The target was an anti-sigma factor from bacteria.

Target sequence: MVQQNSEEIRLRLPAMHEYGSIARVAAASLAIRLEFSFREVEDLRLAVDEAMIALLGREPAGGHLTARYRLLAGALGFEAVVDFEDGRRAPSEESAERFALLVDGLVDEYEVEAGSNRISLMKTHRTD

Starting antibody Fv, numbered sequentially along each chain: VH: QVQLQESGPGLVAPSQSLSITCTVSGFSLISNSVNWVRQPPGKGLEWLGMITPVGSTSYNSALKSRLSISKDNSKSQVFLKMNSLHTDDTARYYCARGRMETNDYWGQGTTLTVSS VL: DIVLTQSPASLSASVGETVTITCRASGNYNVNFAWYQQKQGKSPQLLVYYLPNLADGVPSRFSGSGSGTQYSLKINSLQPDDFGSYYCQHRYDRLYTFGGGTKLEIK

The two are predicted to dock like this:
Amino acid sequence: MVQQNSEEIRLRLPAMHEYGSIARVAAASLAIRLEFSFREVEDLRLAVDEAMIALLGREPAGGHLTARYRLLAGALGFEAVVDFEDGRRAPSEESAERFALLVDGLVDEYEVEAGSNRISLMKTHRTD
Amino acid sequence: QVQLQESGPGLVAPSQSLSITCTVSGFSLISNSVNWVRQPPGKGLEWLGMITPVGSTSYNSALKSRLSISKDNSKSQVFLKMNSLHTDDTARYYCARGRMETNDYWGQGTTLTVSS
Amino acid sequence: DIVLTQSPASLSASVGETVTITCRASGNYNVNFAWYQQKQGKSPQLLVYYLPNLADGVPSRFSGSGSGTQYSLKINSLQPDDFGSYYCQHRYDRLYTFGGGTKLEIK
């Protein structure tokens, strides 16, 4: 039997700016457990913070955000999906562009698209 | 509806330069990366390089002195340039969409023959 | 640079058989492996990514496994549509490497 996602951790958060830091702390804790270097943990924290900023903004809204962490061989995958009660779509075009520019040098892969309500990224742990 | 289509010169003389265009549809180059891969006749796949949504590039270390990847987001086109061609560069050249958790989509490939 | 060695280079099997293809890395890196299928005359298609995940639409009779320097692709109950070439791929820091390939032929 083959499992599609054998190690996944999921957080469900209110879709509010105030709770974005929880996603960052969870990412850092998992990266430390996977023995990421200090620089790799810092890069990942910044990238997750930028993802939460792009998806949540500063305006309160009803709804929830689901953060998924995948523990991969030599890597940590992160995906956030937001579902706003008022039908708001995130990120904006400007926020998506800003996110991509900021994280392109921090992570190995990322996906962001305006209005998709989703951001994903992956950071590879280096042993050099 | 995701599609990639390669187009190139077909036949090129040694020491000349190659330029191949990958035209994409059904997705945006500002949101997706693109990879270049080649396959010599009867041989395996060889990764050449990639370009990120923001335009950063990474190349096969053995070939990087001869390779250049660029794109035009507004035309939905990605470009592969290779200088100083050898007959060993004869191959089918593919472009493919890079996604983290989605299916890769590949073009059909375009054949380059390097011959005098 | 990492080198990926696939074995066997070619393999003959009958419909209904189970086969295993292996991929060995030249060094022990914390890396992600992927597997691709290429039918004759066609473009490659993704089968397995970030072990053990199957790409969308890939039947459960395909499975990827492995750790360290050795990885395997197992195909249970071969179907006529499974014959072709198979490639492993290593991904690290935006650098990608393919194995040499395994040709799976009908016996």

All structures and effects reported here were computed predictions, not measurements.

The first step, heavy-chain S56R, replaced a CDR-H2 serine that hydrogen-bonded to target D104. With S56R, predicted affinity fell sharply, and the starting design remained the baseline. No reliable pose emerged. Arginine would complement the aspartate's charge, but was probably too long for a site that suited a short hydroxyl side chain.

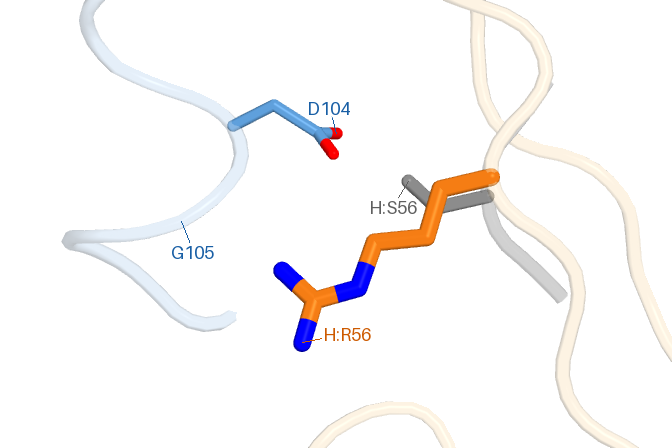
Heavy-chain S56R near target D104 and G105, with the old side chain in gray, the new one in orange and target residues in blue. Only one of the repeated predictions is pictured each time, with dashes for its possible hydrogen bonds; the text counts only contacts that most of the models share.

Light-chain R91Y changed a CDR-L3 arginine that lay against target E109 and formed a salt bridge with it. For this variant, modelled affinity declined steeply, and the change was dropped. The binder could not be placed with confidence, plausibly because tyrosine left the glutamate without its positive partner.

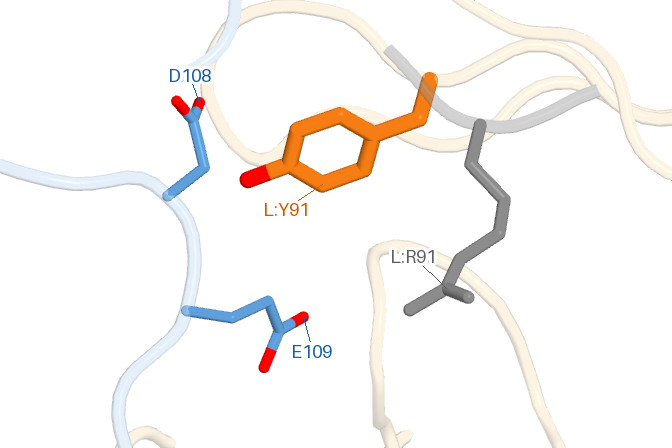
Light-chain R91Y beside target D108 and E109.

Heavy-chain R99, in CDR-H3, made a salt bridge with target E111 while sitting close to the like charge of target R118. Introducing R99Y gave a large decline in predicted binding, so arginine stayed. The pose was uncertain, but the attraction to E111 may have been worth more than any relief from R118.

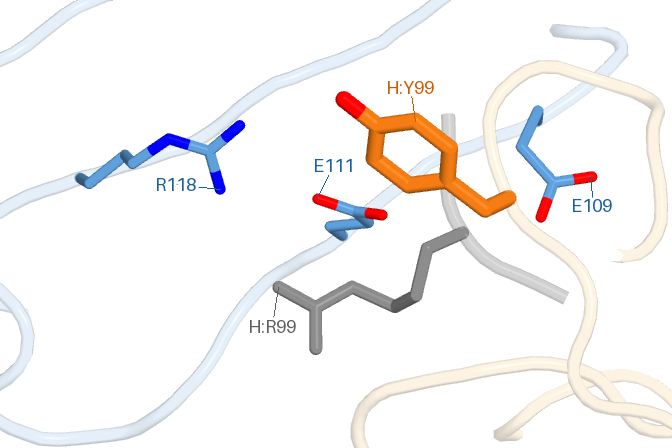
Heavy-chain R99Y with target E109, E111 and R118.

The next step paired light-chain V31G and R94W. V31 only grazed target A73, whereas R94 formed a salt bridge with target D104, rested on D108 and hydrogen-bonded to the backbone of D104, V107 and D108. The pair was flagged for a large predicted affinity loss and discarded. No dependable pose was found. Losing the arginine's polar network seemed the likelier cause, though neither change was tested alone.

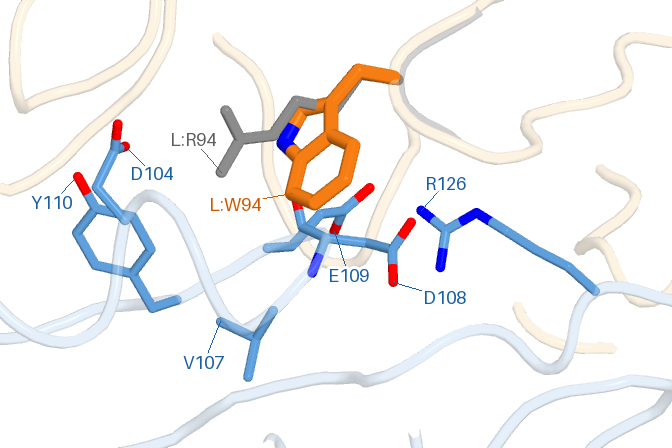
Light-chain R94W, overlaid on the earlier pose, near target D104, V107 and D108.

Heavy-chain V54E altered a CDR-H2 valine nestled against A100, L101 and D104 of a target helix. The variant's computed affinity was far lower than the baseline's, and valine was kept. Its placement was unresolved, but a carboxylate would presumably be unwelcome on a hydrophobic patch bordered by an aspartate.

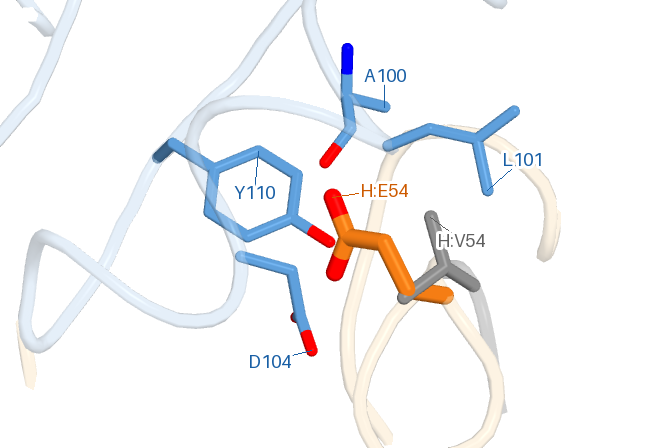
Heavy-chain V54E, overlaid on the earlier pose, facing target A100, L101 and D104.

Heavy-chain E101Y removed a CDR-H3 salt bridge to target R70. With tyrosine present, the binder's predicted hold stayed about the same, and the baseline was retained. The pose shifted, bringing Y101 against target M122 and heavy-chain I30 against target E97. The new packing may have offset the lost charge pair.

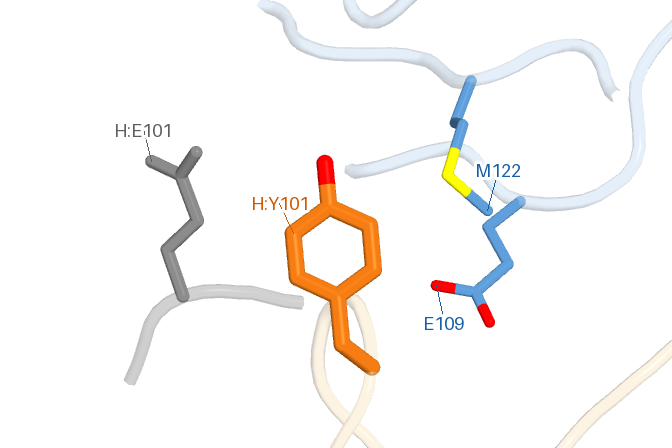
Heavy-chain E101Y near target E109 and M122, with the old binder overlaid on the new pose.

Heavy-chain V54D and M100F came together. V54 sat on the helical patch, while M100, in CDR-H3, lay across target E109 to E111 and S120 to M122, with a backbone hydrogen bond to E111. With both changes, predicted affinity fell a long way, and neither was kept. There was no trustworthy pose. The aspartate could have repeated the trouble with V54E, or a rigid ring could have fitted worse than flexible methionine.

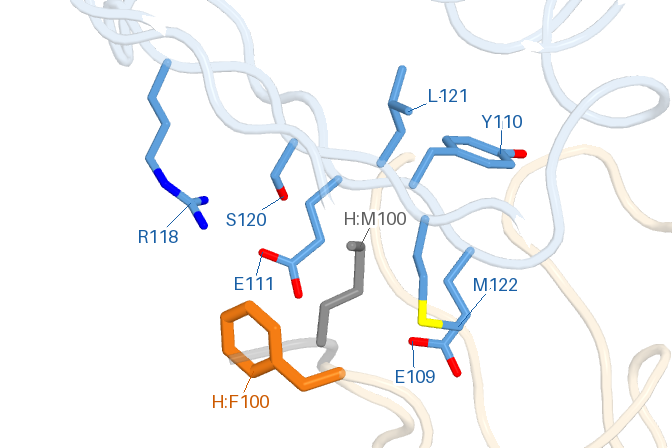
Heavy-chain M100F, overlaid on the earlier pose, over target E109 to E111 and S120 to M122.

Another step combined heavy-chain R99Y and E101R, replacing the salt-bridge partners of target E111 and R70, respectively. For the double variant, modelled affinity declined heavily, leaving the baseline in place. Its binding mode was unclear. R99Y had been costly alone, so this showed little about E101R beyond its failure to compensate.

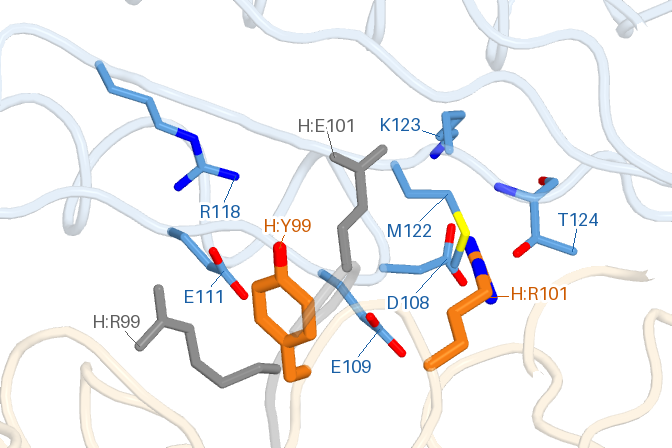
Heavy-chain E101R and R99Y, overlaid on the earlier pose, near target E109, E111, R118 and M122.

Light-chain Y92, in CDR-L3, rested on target T124 and R126. Introducing Y92E brought a major decline in predicted binding, and it was set aside. No convincing pose resulted. Although glutamate could in principle pair with R126, the broad aromatic surface apparently mattered more.

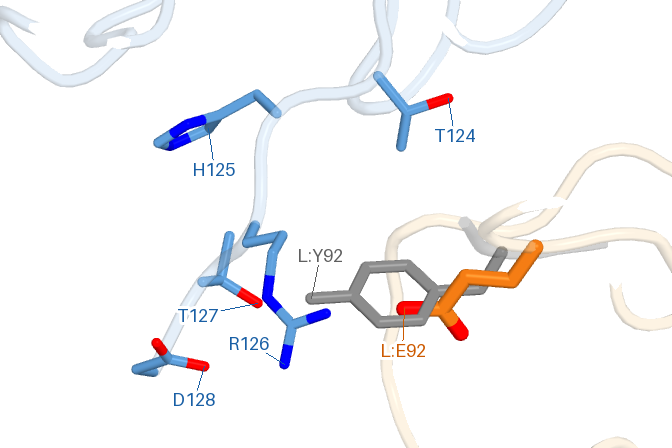
Light-chain Y92E alongside target T124, H125 and R126.

Heavy-chain N32R changed a CDR-H1 asparagine with no consistent target contact. It was flagged for a predicted affinity gain and entered the baseline. R32 lay against target E111 and took over the salt bridge from heavy-chain R99, along with the proximity to target R118. Heavy-chain S33 gained a hydrogen bond to target E109 as light-chain Y96 lost one, and heavy-chain E101 met target M122. Placing a positive charge at an idle position beside the acidic strand probably drove the gain.

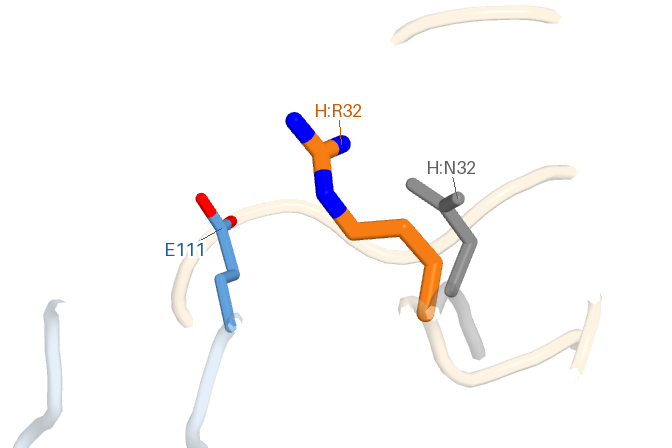
Heavy-chain N32R next to target E111.

Heavy-chain R99D came next, at a position that now only brushed target E111. The variant's computed affinity was far below that of the baseline, which stood. D99 put a negative charge near E111, and heavy-chain S31 lost its packing on target E113. Repulsion was the likely cause, even though the old contact had been faint.

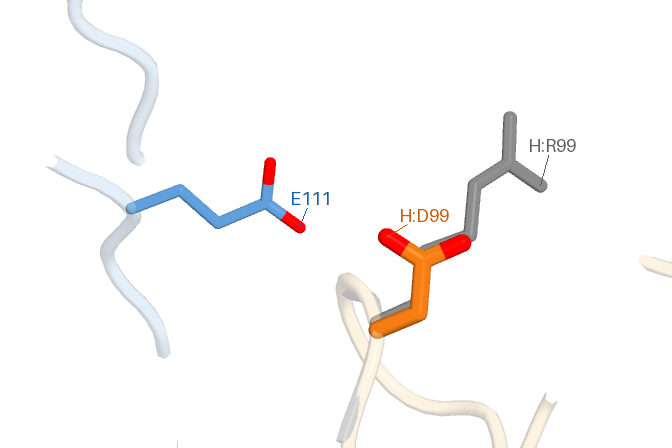
Heavy-chain R99D next to target E111.

Heavy-chain I30K replaced a CDR-H1 isoleucine that scarcely reached target V112. With lysine present, the modelled hold on the target tightened, and the change was carried forward. K30 formed salt bridges with target E93 and E97. Its long, positive side chain seemed to recruit an acidic helix face at little cost in packing.

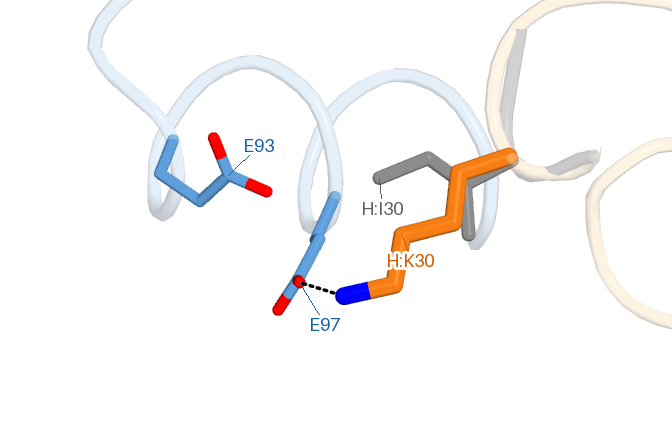
Heavy-chain I30K with target E93 and E97.

Heavy-chain S33G and V54D were then tried together. S33 hydrogen-bonded to target E109, and V54 covered target A100, L101 and D104. With the pair, predicted affinity fell steeply, and both were dropped. The pose could not be established. The lost hydroxyl may have contributed, but every variant with an acid at heavy-chain position 54 had fared badly.

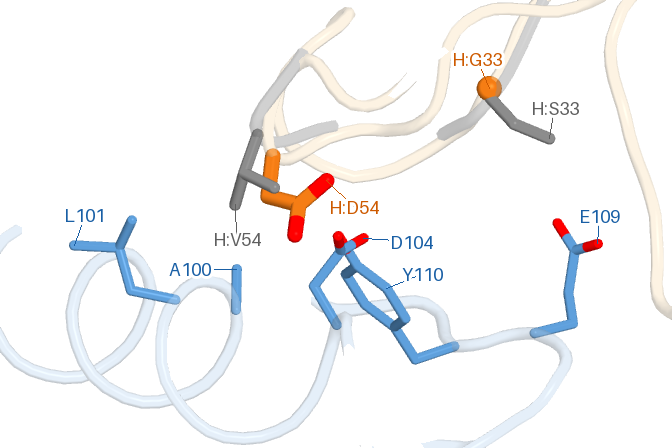
Heavy-chain V54D and S33G, overlaid on the earlier pose, near target A100, L101, D104 and E109.

Heavy-chain M100Y changed the methionine that now spanned target E109 to E111, S120 and L121. For this variant, computed affinity declined greatly, so methionine stayed. Y100 kept none of that packing and made only a backbone hydrogen bond to target E109, while heavy-chain S33 lost its bond to the same residue. The ring probably could not settle onto the strands, which would also fit the variant containing M100F.

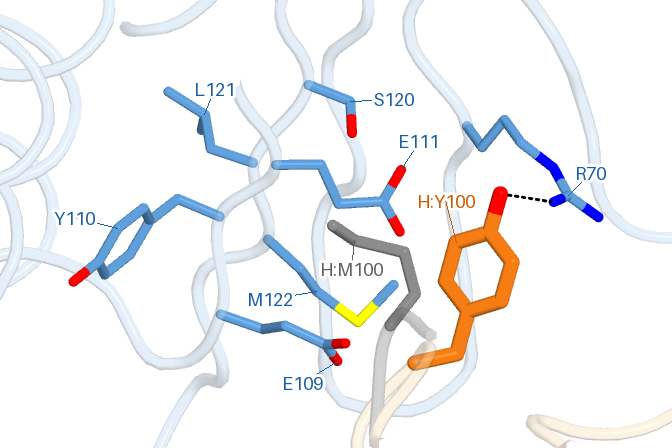
Heavy-chain M100Y over target E109 to E111 and S120 to M122.

Heavy-chain T52, in CDR-H2, hydrogen-bonded to target D104. Introducing T52A produced a large decline in predicted binding, and it was not adopted. Alanine made only glancing contact with target D104 and Y110, suggesting that the hydroxyl had been an important anchor.

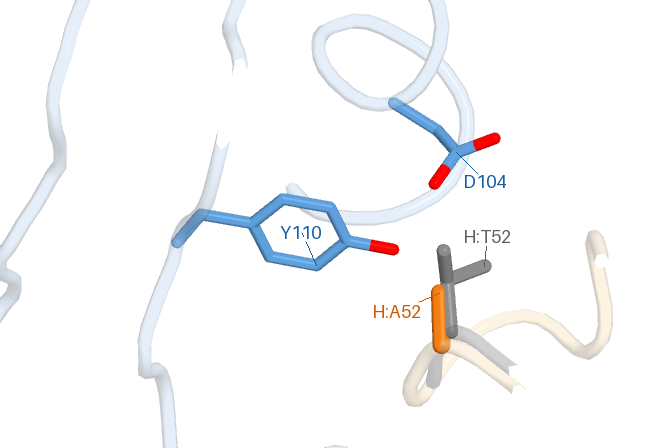
Heavy-chain T52A near target D104 and Y110.

Heavy-chain E101L was paired with light-chain N53Y. By then E101 touched target M122 and hydrogen-bonded to target T124 and, through its backbone, E109. N53, in CDR-L2, hardly met target R70. The pair was flagged for a predicted affinity gain, and both joined the baseline. L101 kept the backbone bond and packed against M122 and T124, while Y53 lay on R70. Light-chain Y29, Y92 and D93 gained contacts along target T124 to R126, although heavy-chain M100 lost target E109 and Y110. Better nonpolar packing was a plausible reason, but neither change could be credited separately.

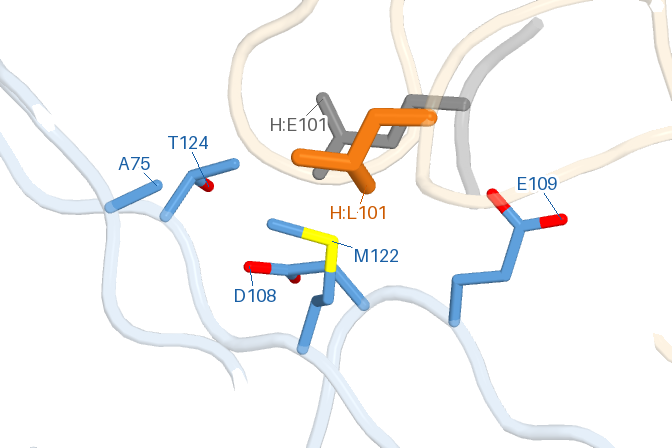
Heavy-chain E101L near target E109, M122 and T124.

Heavy-chain P53L and L101V altered a CDR-H2 proline resting on target Y110 and the leucine on target M122 and T124. The variant's modelled affinity was lower than the baseline's, and it was not kept. L53 still met Y110, but V101 lost T124 and the backbone bond to target E109. Heavy-chain S31 and S33 also lost their hydrogen bonds. Either valine's shorter reach or the loss of proline's rigidity could have unsettled the loops.

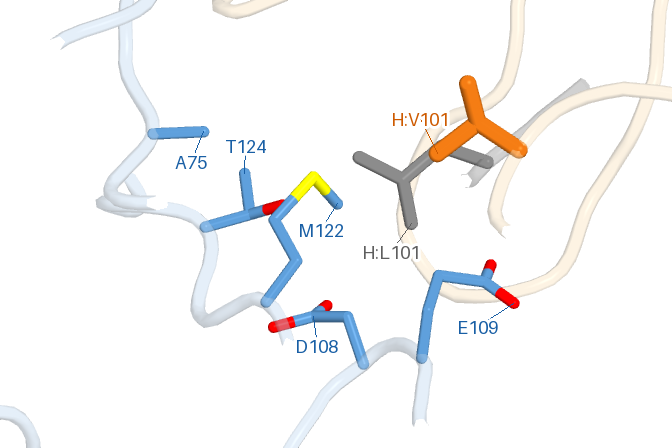
Heavy-chain L101V near target E109, M122 and T124.

The best design carried heavy-chain I30K, N32R and E101L with light-chain N53Y. Its interface was confidently modelled, and its predicted binding was far better than at the start.

Final sequence: VH: QVQLQESGPGLVAPSQSLSITCTVSGFSLKSRSVNWVRQPPGKGLEWLGMITPVGSTSYNSALKSRLSISKDNSKSQVFLKMNSLHTDDTARYYCARGRMLTNDYWGQGTTLTVSS VL: DIVLTQSPASLSASVGETVTITCRASGNYNVNFAWYQQKQGKSPQLLVYYLPYLADGVPSRFSGSGSGTQYSLKINSLQPDDFGSYYCQHRYDRLYTFGGGTKLEIK

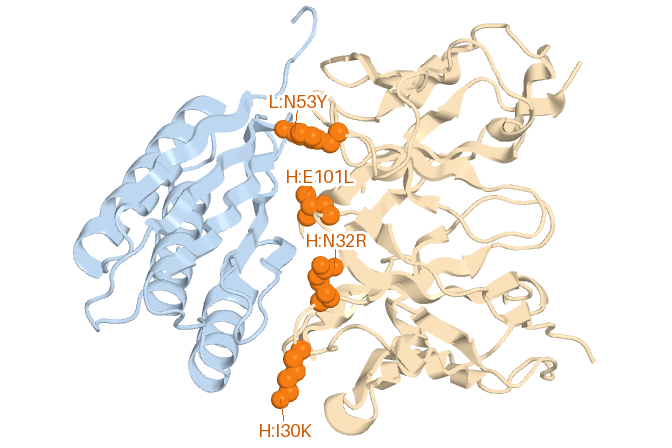
The final complex, with the target in pale blue, the binder in pale orange and the changed side chains as orange spheres.

Overall, the predictions favored positive side chains facing the target's acids: heavy-chain K30 at E97, heavy-chain R32 and R99 at E111, light-chain R91 at E109 and light-chain R94 at D104. Small hydroxyl residues also suited this surface, with heavy-chain T52 and S56 at target D104 and heavy-chain S33 at target E109.

The preferred packing came from heavy-chain V54 on target A100 and L101, flexible heavy-chain M100 on the strands and aromatic light-chain Y92 on target T124 to R126. Heavy-chain L101 and light-chain Y53 were favored as a pair. The predictions argued against acids at heavy-chain 54 and 99 or light-chain 92, rings in place of the interface arginines or heavy-chain M100, and a long side chain at heavy-chain 56.